Biochemist: The target is a TnsA-like heteromeric transposase endonuclease subunit from Streptomyces: MSSQPVRGFTWRTQLKHRPGLEFLVSTGRKHGFESLEERAALLVLDFMTVIEVLPQPFALSFEHVDGHAGHTPDFLAVMGDGAHWLLDIRPAGLIGEMDAVKFAASREVAAACGWRYSVITGWRPHVLSGLDALSAQRRPLTDQLGCQPALLAAAADGPVAFGELVHATRLPAVGRAHAIHLLWHRRLGFDLSHPLGDSSLVWLAGWTELR

The starting design is a 126-residue nanobody: AVQLQASGGGFVQPGGSLRLSCAASGFTLSDYSIGWFRQAPGKEREFVSAIMPFGGFTYYADSVKGRFTISRDNSKNTVYLQMNSLRAEDTATYYCARSPFFNFLGYLPESYYDVWGQGTQVTVSS

This is the structural model for those sequences.
Amino acid sequence: MSSQPVRGFTWRTQLKHRPGLEFLVSTGRKHGFESLEERAALLVLDFMTVIEVLPQPFALSFEHVDGHAGHTPDFLAVMGDGAHWLLDIRPAGLIGEMDAVKFAASREVAAACGWRYSVITGWRPHVLSGLDALSAQRRPLTDQLGCQPALLAAAADGPVAFGELVHATRLPAVGRAHAIHLLWHRRLGFDLSHPLGDSSLVWLAGWTELR
Amino acid sequence: AVQLQASGGGFVQPGGSLRLSCAASGFTLSDYSIGWFRQAPGKEREFVSAIMPFGGFTYYADSVKGRFTISRDNSKNTVYLQMNSLRAEDTATYYCARSPFFNFLGYLPESYYDVWGQGTQVTVSS
């Protein structure tokens, strides 16, 4: 008889062990993570303005050629466009044969539920520290000095160095916090593949450098 | 069947432009990472550009930044690579590929792309 997969699926009703909690401004709630890679994924989801995140939403059980296997996907996320994403986090260098079986099972379950599925395989060397630094200013800020309009105006004519942008404000220390806030909320853009510094080019969201 | 069809290659003089297309059939392209790779004769295949399944994130090899633009048209289930200011070293067979994986703001190893289009030839010569 052919070995057809036998799949069990159980919603998790409580979290067992959590190395920590991460507050997401986009959801207004704390969400659990079990690794630094999962914390990084939560930061990225917040940056993308996720609506809802369920860590370890359910456990799968299924059969494969070497017997029974189980897998708990890392997150179920609802994005701003209403799409549901089932997500697994696995560094590219750690993906083995058993992971491929688990990912195939997760993708099959997601398809049956009308969800999308993807595996996050890692980050560029600076992304974690860069996103963490930006996240320091992700909460709402009172802008009594009008820093945000001044920053947006200073970037209106094309890319400008971050240090020069900040010094376009009346109080650069306060202006820097607002610039980082605007970068987190994607009102301003920069190249996230490199560390943010005073020489980093920053531009108004929607500006394109190719013509 | 799950397929990618790359097209739009051709002959162009240095400084010229081409737009490559990668049309998907049998799957929703926006659910996957889509990457462009190229291979010149006698060289290993190299990463050119990628677009992520959500968030609108794009990534470029340093050799093409500022000259190439990747974009996606979900209504046509197609990814484009706009290549401007072409140089002789851009001569290669260009391939598009999809991956069920994505790497935020970083590169995804070539082995993680599971469906590959046939190549389209780009030749930049005077």
């Amino acid at each position: 008889m052919s070995s057809q997969p036998v799949r069990g699926f159980t919603w998790r009703t409580q979290l067992k062990h959590r190395p920590g909690l991460e507050f997401l401004v986009s959801t207004g709630r704390k969400h659990g993570f079990e690794s630094l890679e999962e914390r990084a994924a939560l930061l990225v989801l917040d940056f993308m303005t996720v609506i809802e995140v369920l860590p370890q939403p359910f456990a799968l059980s299924f059969e494969h050629v070497d017997g029974h296997a189980g897998h708990t996907p890392d997150f179920l996320a609802v994005m701003g466009d209403g799409a549901h994403w089932l997500l697994d986090i696995r560094p590219a260098g750690l993906i083995g044969e058993m992971d491929a079986v688990k990912f195939a099972a997760s993708r099959e379950v997601a398809a049956a539920c009308g969800w999308r599925y993807s595996v996050i395989t890692g980050w560029r060397p600076h992304v974690l520290s860069g996103l963490d630094a930006l996240s320091a200013q992700r909460r709402p800020l009172t802008d009594q000095l009008g820093c945000q309009p001044a920053l947006l105006a200073a970037a209106a004519d094309g890319p400008v160095a971050f240090g020069e942008l900040v010094h376009a404000t009346r109080l650069p220390a306060v202006g820097r916090a607002h610039a980082i806030h605007l970068l987190w909320h994607r009102r301003l853009g920069f190249d996230l593949s490199h560390p943010l510094g005073d020489s980093s080019l920053v531009w108004l969201a929607g500006w394109t450098e190719l013509r | 069947a799950v397929q990618l069809q790359a097209s739009g290659g051709g002959f162009v003089q240095p400084g010229g432009s081409l737009r490559l297309s990668c049309a998907a059939s049998g799957f929703t392209l926006s659910d996957y990472s889509i990457g462009w790779f190229r291979q010149a004769p006698g060289k290993e295949r190299e990463f050119v550009s990628a677009i992520m399944p959500f968030g609108g994130f794009t990534y470029y090899a340093d050799s093409v930044k500022g000259r190439f633009t990747i974009s996606r048209d979900n209504s046509k289930n197609t990814v484009y690579l706009q290549m401007n200011s072409l140089r002789a070293e851009d001569t290669a067979t260009y391939y598009c590929a999809r991956s069920p994986f994505f790497n935020f703001l970083g590169y995804l190893p070539e082995s993680y792309y599971d469906v590959w289009g046939q190549g389209t030839q780009v030749t930049v010569s005077s």

How does it sit?

Structural biologist: The structures and binding outcomes are all predictions, untested by experiment. Numbering is sequential, without an antibody scheme. The nanobody's CDR3 pairs backbone to backbone with target V119, T121 and G122. CDR2 covers target M48, M79 and W85, while CDR1 reaches target R116.

Biochemist: With that as the working design, how does the G55P mutant compare?

Structural biologist: It is predicted to bind more weakly. G55, in CDR2, only grazes target M48, and the mutant cannot be placed reliably. Proline may restrict a backbone shape that glycine allows.

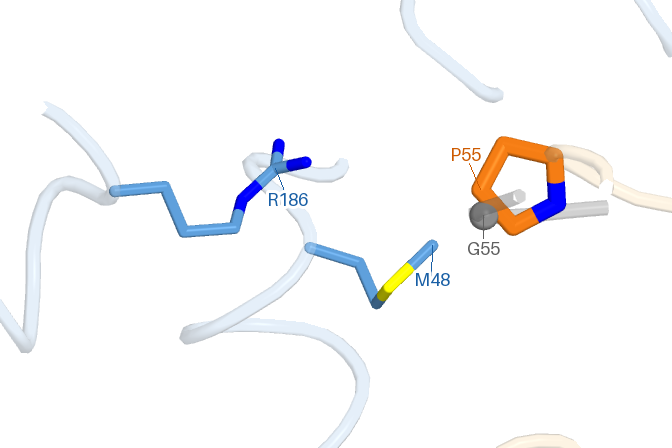
G55P near target M48 and R186, with the old side chain gray, the new orange and target residues blue. Dashes in these pictures mark polar contacts in a single prediction; only those that persist from model to model count as bonds in the text.

Biochemist: Does F104L+L105I raise, lower or preserve binding?

Structural biologist: It lowers predicted binding. In CDR3, F104 rests against target V44 and W123, and L105 against target V127 and L192. Both swaps keep hydrophobic character, so shape may matter, but the new contacts are uncertain and neither swap can be singled out.

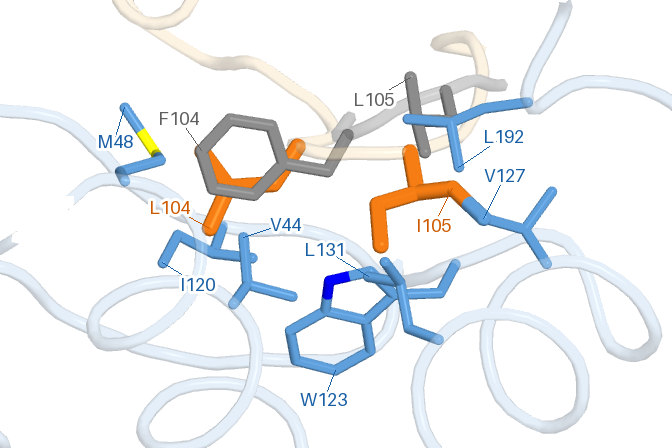
F104L+L105I with target V44, W123, V127 and L192.

Biochemist: Does Y59F tend to improve or spoil binding?

Structural biologist: It tends to spoil it in the model. Y59, in CDR2, lies against target R124. The swap removes only a hydroxyl, which may suit that polar neighbor, but there is no dependable mutant structure to confirm this.

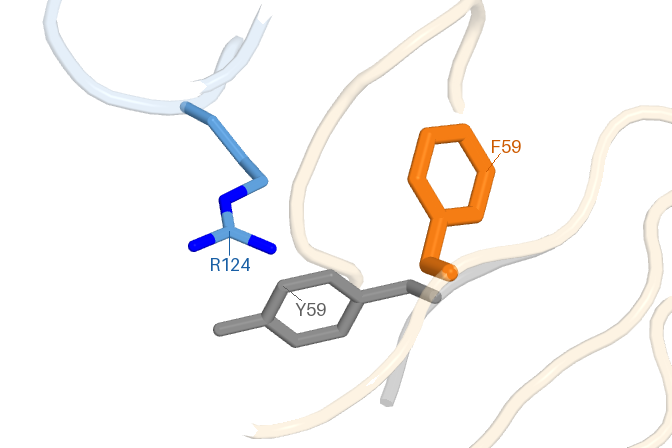
Y59F beside target R124.

Biochemist: How does N103F+F104I bind by comparison?

Structural biologist: Far more weakly, by prediction. Binder N103 hydrogen-bonds to the backbone of target W123, a residue that binder F104 also touches. Phenylalanine cannot make that side-chain bond, and isoleucine branches close to the backbone. Either could hurt, though the mutant's placement is unresolved.

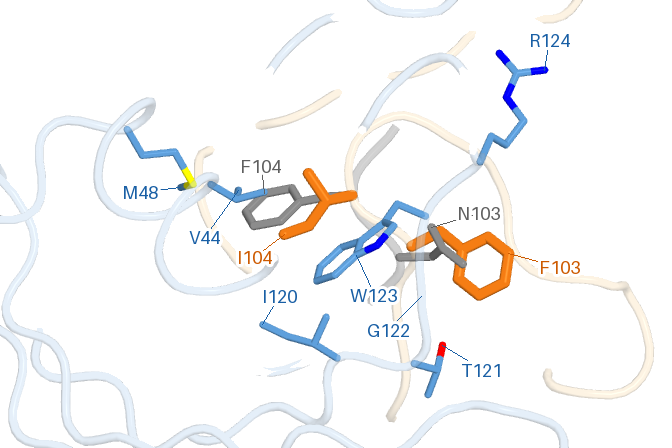
N103F+F104I with target V44, G122 and W123.

Biochemist: What does D31Y do to binding?

Structural biologist: It is expected to lower it. D31, in CDR1, forms a salt bridge with target R116. The mutant has no trustworthy placement, but losing the negative charge is a plausible cost.

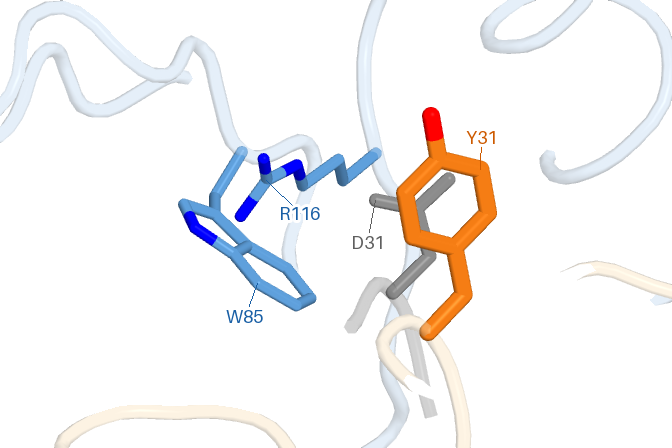
D31Y near target W85 and R116.

Biochemist: Does D31P help or harm?

Structural biologist: It tends to harm predicted binding, and the geometry is again uncertain. Proline, like tyrosine, cannot pair with the charge of target R116, which suggests the salt bridge matters.

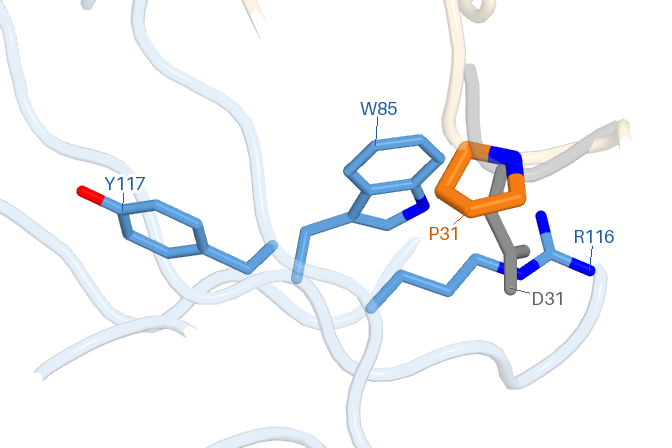
D31P near target W85, R116 and Y117.

Biochemist: How does F101Y compare with the working design?

Structural biologist: It is predicted to bind more tightly. This CDR3 ring keeps its contacts with target F103, V119 and T121, and as tyrosine also reaches target I95. That extra reach may explain the gain. F101Y joins the working design.

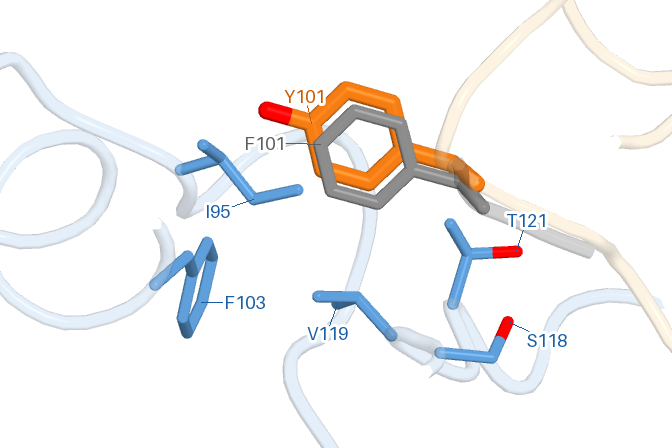
F101Y among target I95, F103, V119 and T121.

Biochemist: Does P53Q move binding up or down?

Structural biologist: Computed binding is roughly preserved. In CDR2, glutamine keeps proline's contact with target W85 and adds hydrogen bonds to target S118 and the Y117 backbone. Those additions bring no evident benefit, so the working design keeps proline.

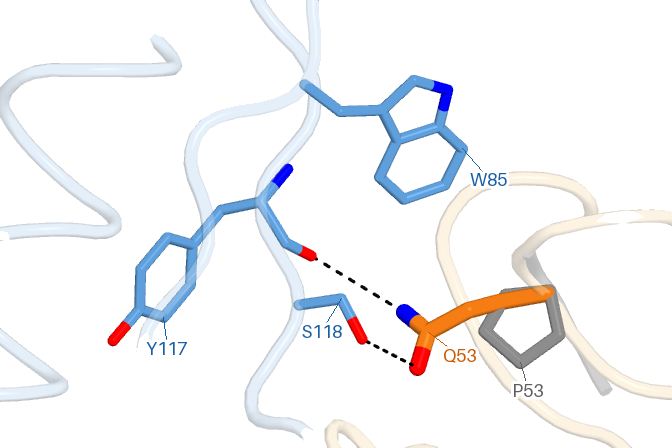
P53Q with target W85, Y117 and S118.

Biochemist: Is L105G likely to improve binding or spoil it?

Structural biologist: It tends to improve it in the model. Leucine's packing against target V127 and L192 goes, and glycine merely brushes the surface. Elsewhere, binder S30 gains a hydrogen bond to target R116, binder F57 meets target L192, and binder Y59 leaves target R124. Binder N103 switches its backbone partner from target W123 to G122. Perhaps a smaller, more flexible residue lets the loops settle differently. L105G is carried forward.

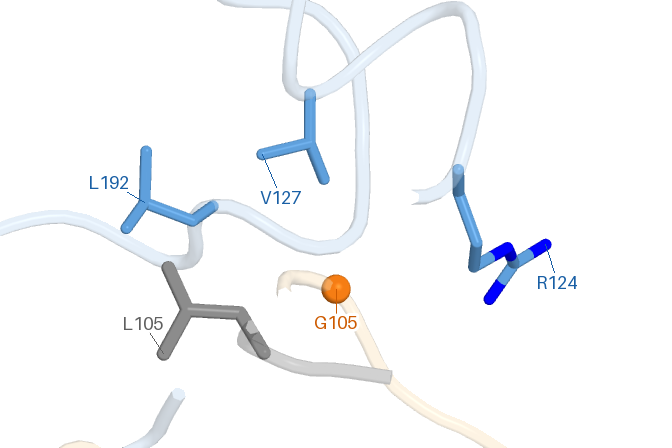
L105G beside target R124, V127 and L192.

Biochemist: How does the Y101D+F102M mutant bind?

Structural biologist: More weakly than the working design, the prediction says, and in a shifted position. Aspartate gains a salt bridge with target R107 but gives up the ring's contacts with target I95, F103 and T121. Methionine retains binder F102's backbone pairing with target V119 and T121. Lost aromatic packing may outweigh the new charge pair, although the swaps' effects cannot be separated.

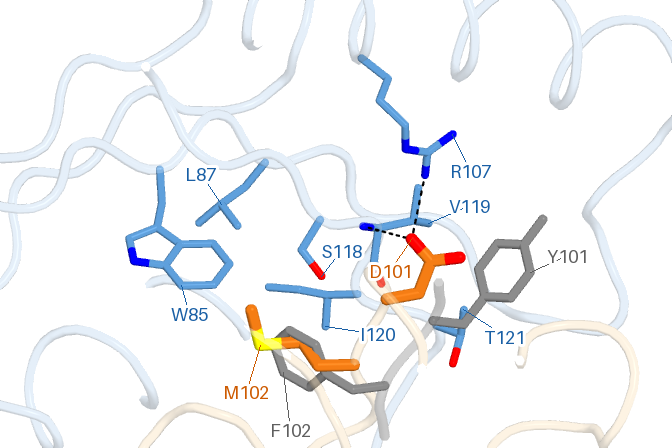
Y101D+F102M with target R107, V119, I120 and T121.

Biochemist: Does D31Y+T58M raise, lower or preserve binding?

Structural biologist: It lowers predicted binding sharply. Tyrosine leans on target R116 without the salt bridge, and binder S30 loses its hydrogen bonds to that arginine. In CDR2, T58 skims target E209, while methionine finds no lasting partner. This fits the earlier D31 swaps, but T58M may contribute too.

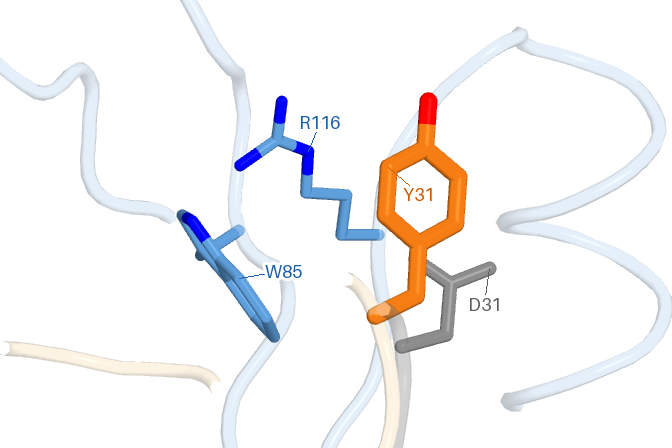
The D31Y swap with target W85 and R116.

Biochemist: Would P53Q+Y101F help or hurt?

Structural biologist: It seems to do neither in the model. Glutamine hydrogen-bonds to target S118, phenylalanine loses target I95 and F103, and binder S30 lets go of target R116. Gains and losses may cancel. The working design stays unchanged.

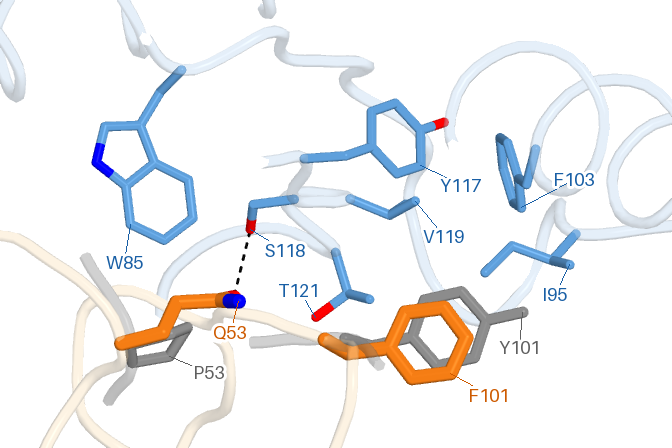
P53Q+Y101F with target W85, I95, F103 and S118.

Biochemist: How does F104L alone compare?

Structural biologist: It is predicted to bind about as well. Leucine keeps the backbone bonds and the packing against target V44 and W123, trading target M48 and I120 for V127 and L192. A ring appears dispensable in this background, though the working design retains F104.

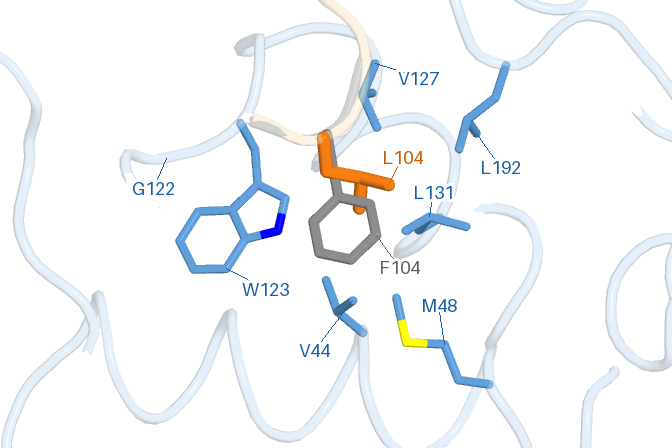
F104L among target V44, M48, W123, V127 and L192.

Biochemist: What does P53Q+F54L do to binding?

Structural biologist: It raises computed binding. Where proline makes only glancing contact, glutamine lies against target W85 and hydrogen-bonds to target S118. Leucine keeps target M48 and W85 while exchanging L87 for M79. Binder F102 gains target M48 and loses S118, and binder S30 loses its bonds to target R116. P53Q alone is neutral in an earlier background and F54L is never isolated, so the gain could come from leucine or the pairing. Both enter the working design.

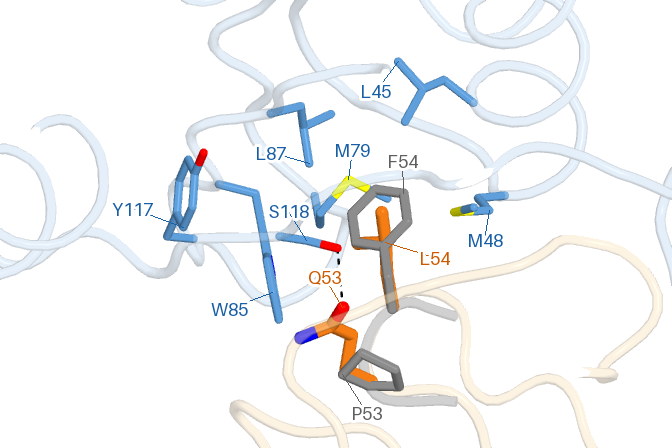
P53Q+F54L with target M48, M79, W85, L87 and S118.

Biochemist: Does F104S tend to improve or spoil binding?

Structural biologist: It spoils predicted binding badly. Phenylalanine now fills a hydrophobic patch of target V44, F47, W123, V127, L131 and L192. Of that packing, serine keeps only W123. It still bonds to the target backbone at G122 and adds a bond at R124, apparently too little to replace the lost bulk.

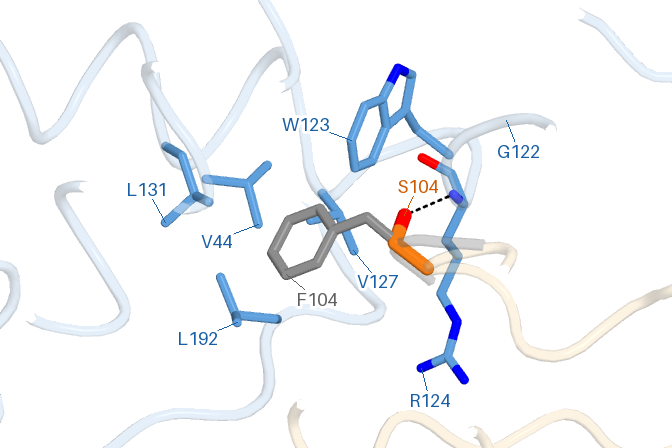
F104S with target V44, W123, R124, V127, L131 and L192.

Biochemist: Which design ranks highest overall?

Structural biologist: The one carrying P53Q+F54L+F101Y+L105G: AVQLQASGGGFVQPGGSLRLSCAASGFTLSDYSIGWFRQAPGKEREFVSAIMQLGGFTYYADSVKGRFTISRDNSKNTVYLQMNSLRAEDTATYYCARSPYFNFGGYLPESYYDVWGQGTQVTVSS

It is predicted to bind far better than the start, with moderate confidence in the interface.

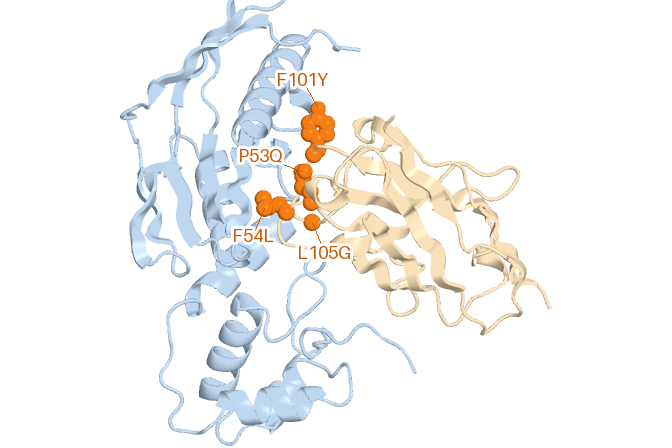
The final complex, with the target pale blue, the binder pale orange and side chains that differ from the start as orange spheres.

Biochemist: So what does this target want from a binder?

Structural biologist: The predictions favor a CDR3 that pairs with the backbone of target V119, T121 and G122 through binder positions 102 and 104. They favor a sizeable hydrophobic side chain at 104, phenylalanine or leucine, an aromatic at 101, preferably tyrosine reaching target I95, and glycine over leucine at 105. In the other loops, they prefer aspartate at 31 facing target R116, and Q53 together with L54 around target W85.

They disfavor removing the charge at binder position 31, proline at 55 and serine at 104, as well as Y59F in the starting background. Keeping binder F102 and N103 is the cautious choice, since the evidence against replacing them comes only from paired swaps. Extra polar contacts look like a poor trade when they cost the packing at 101 or 104.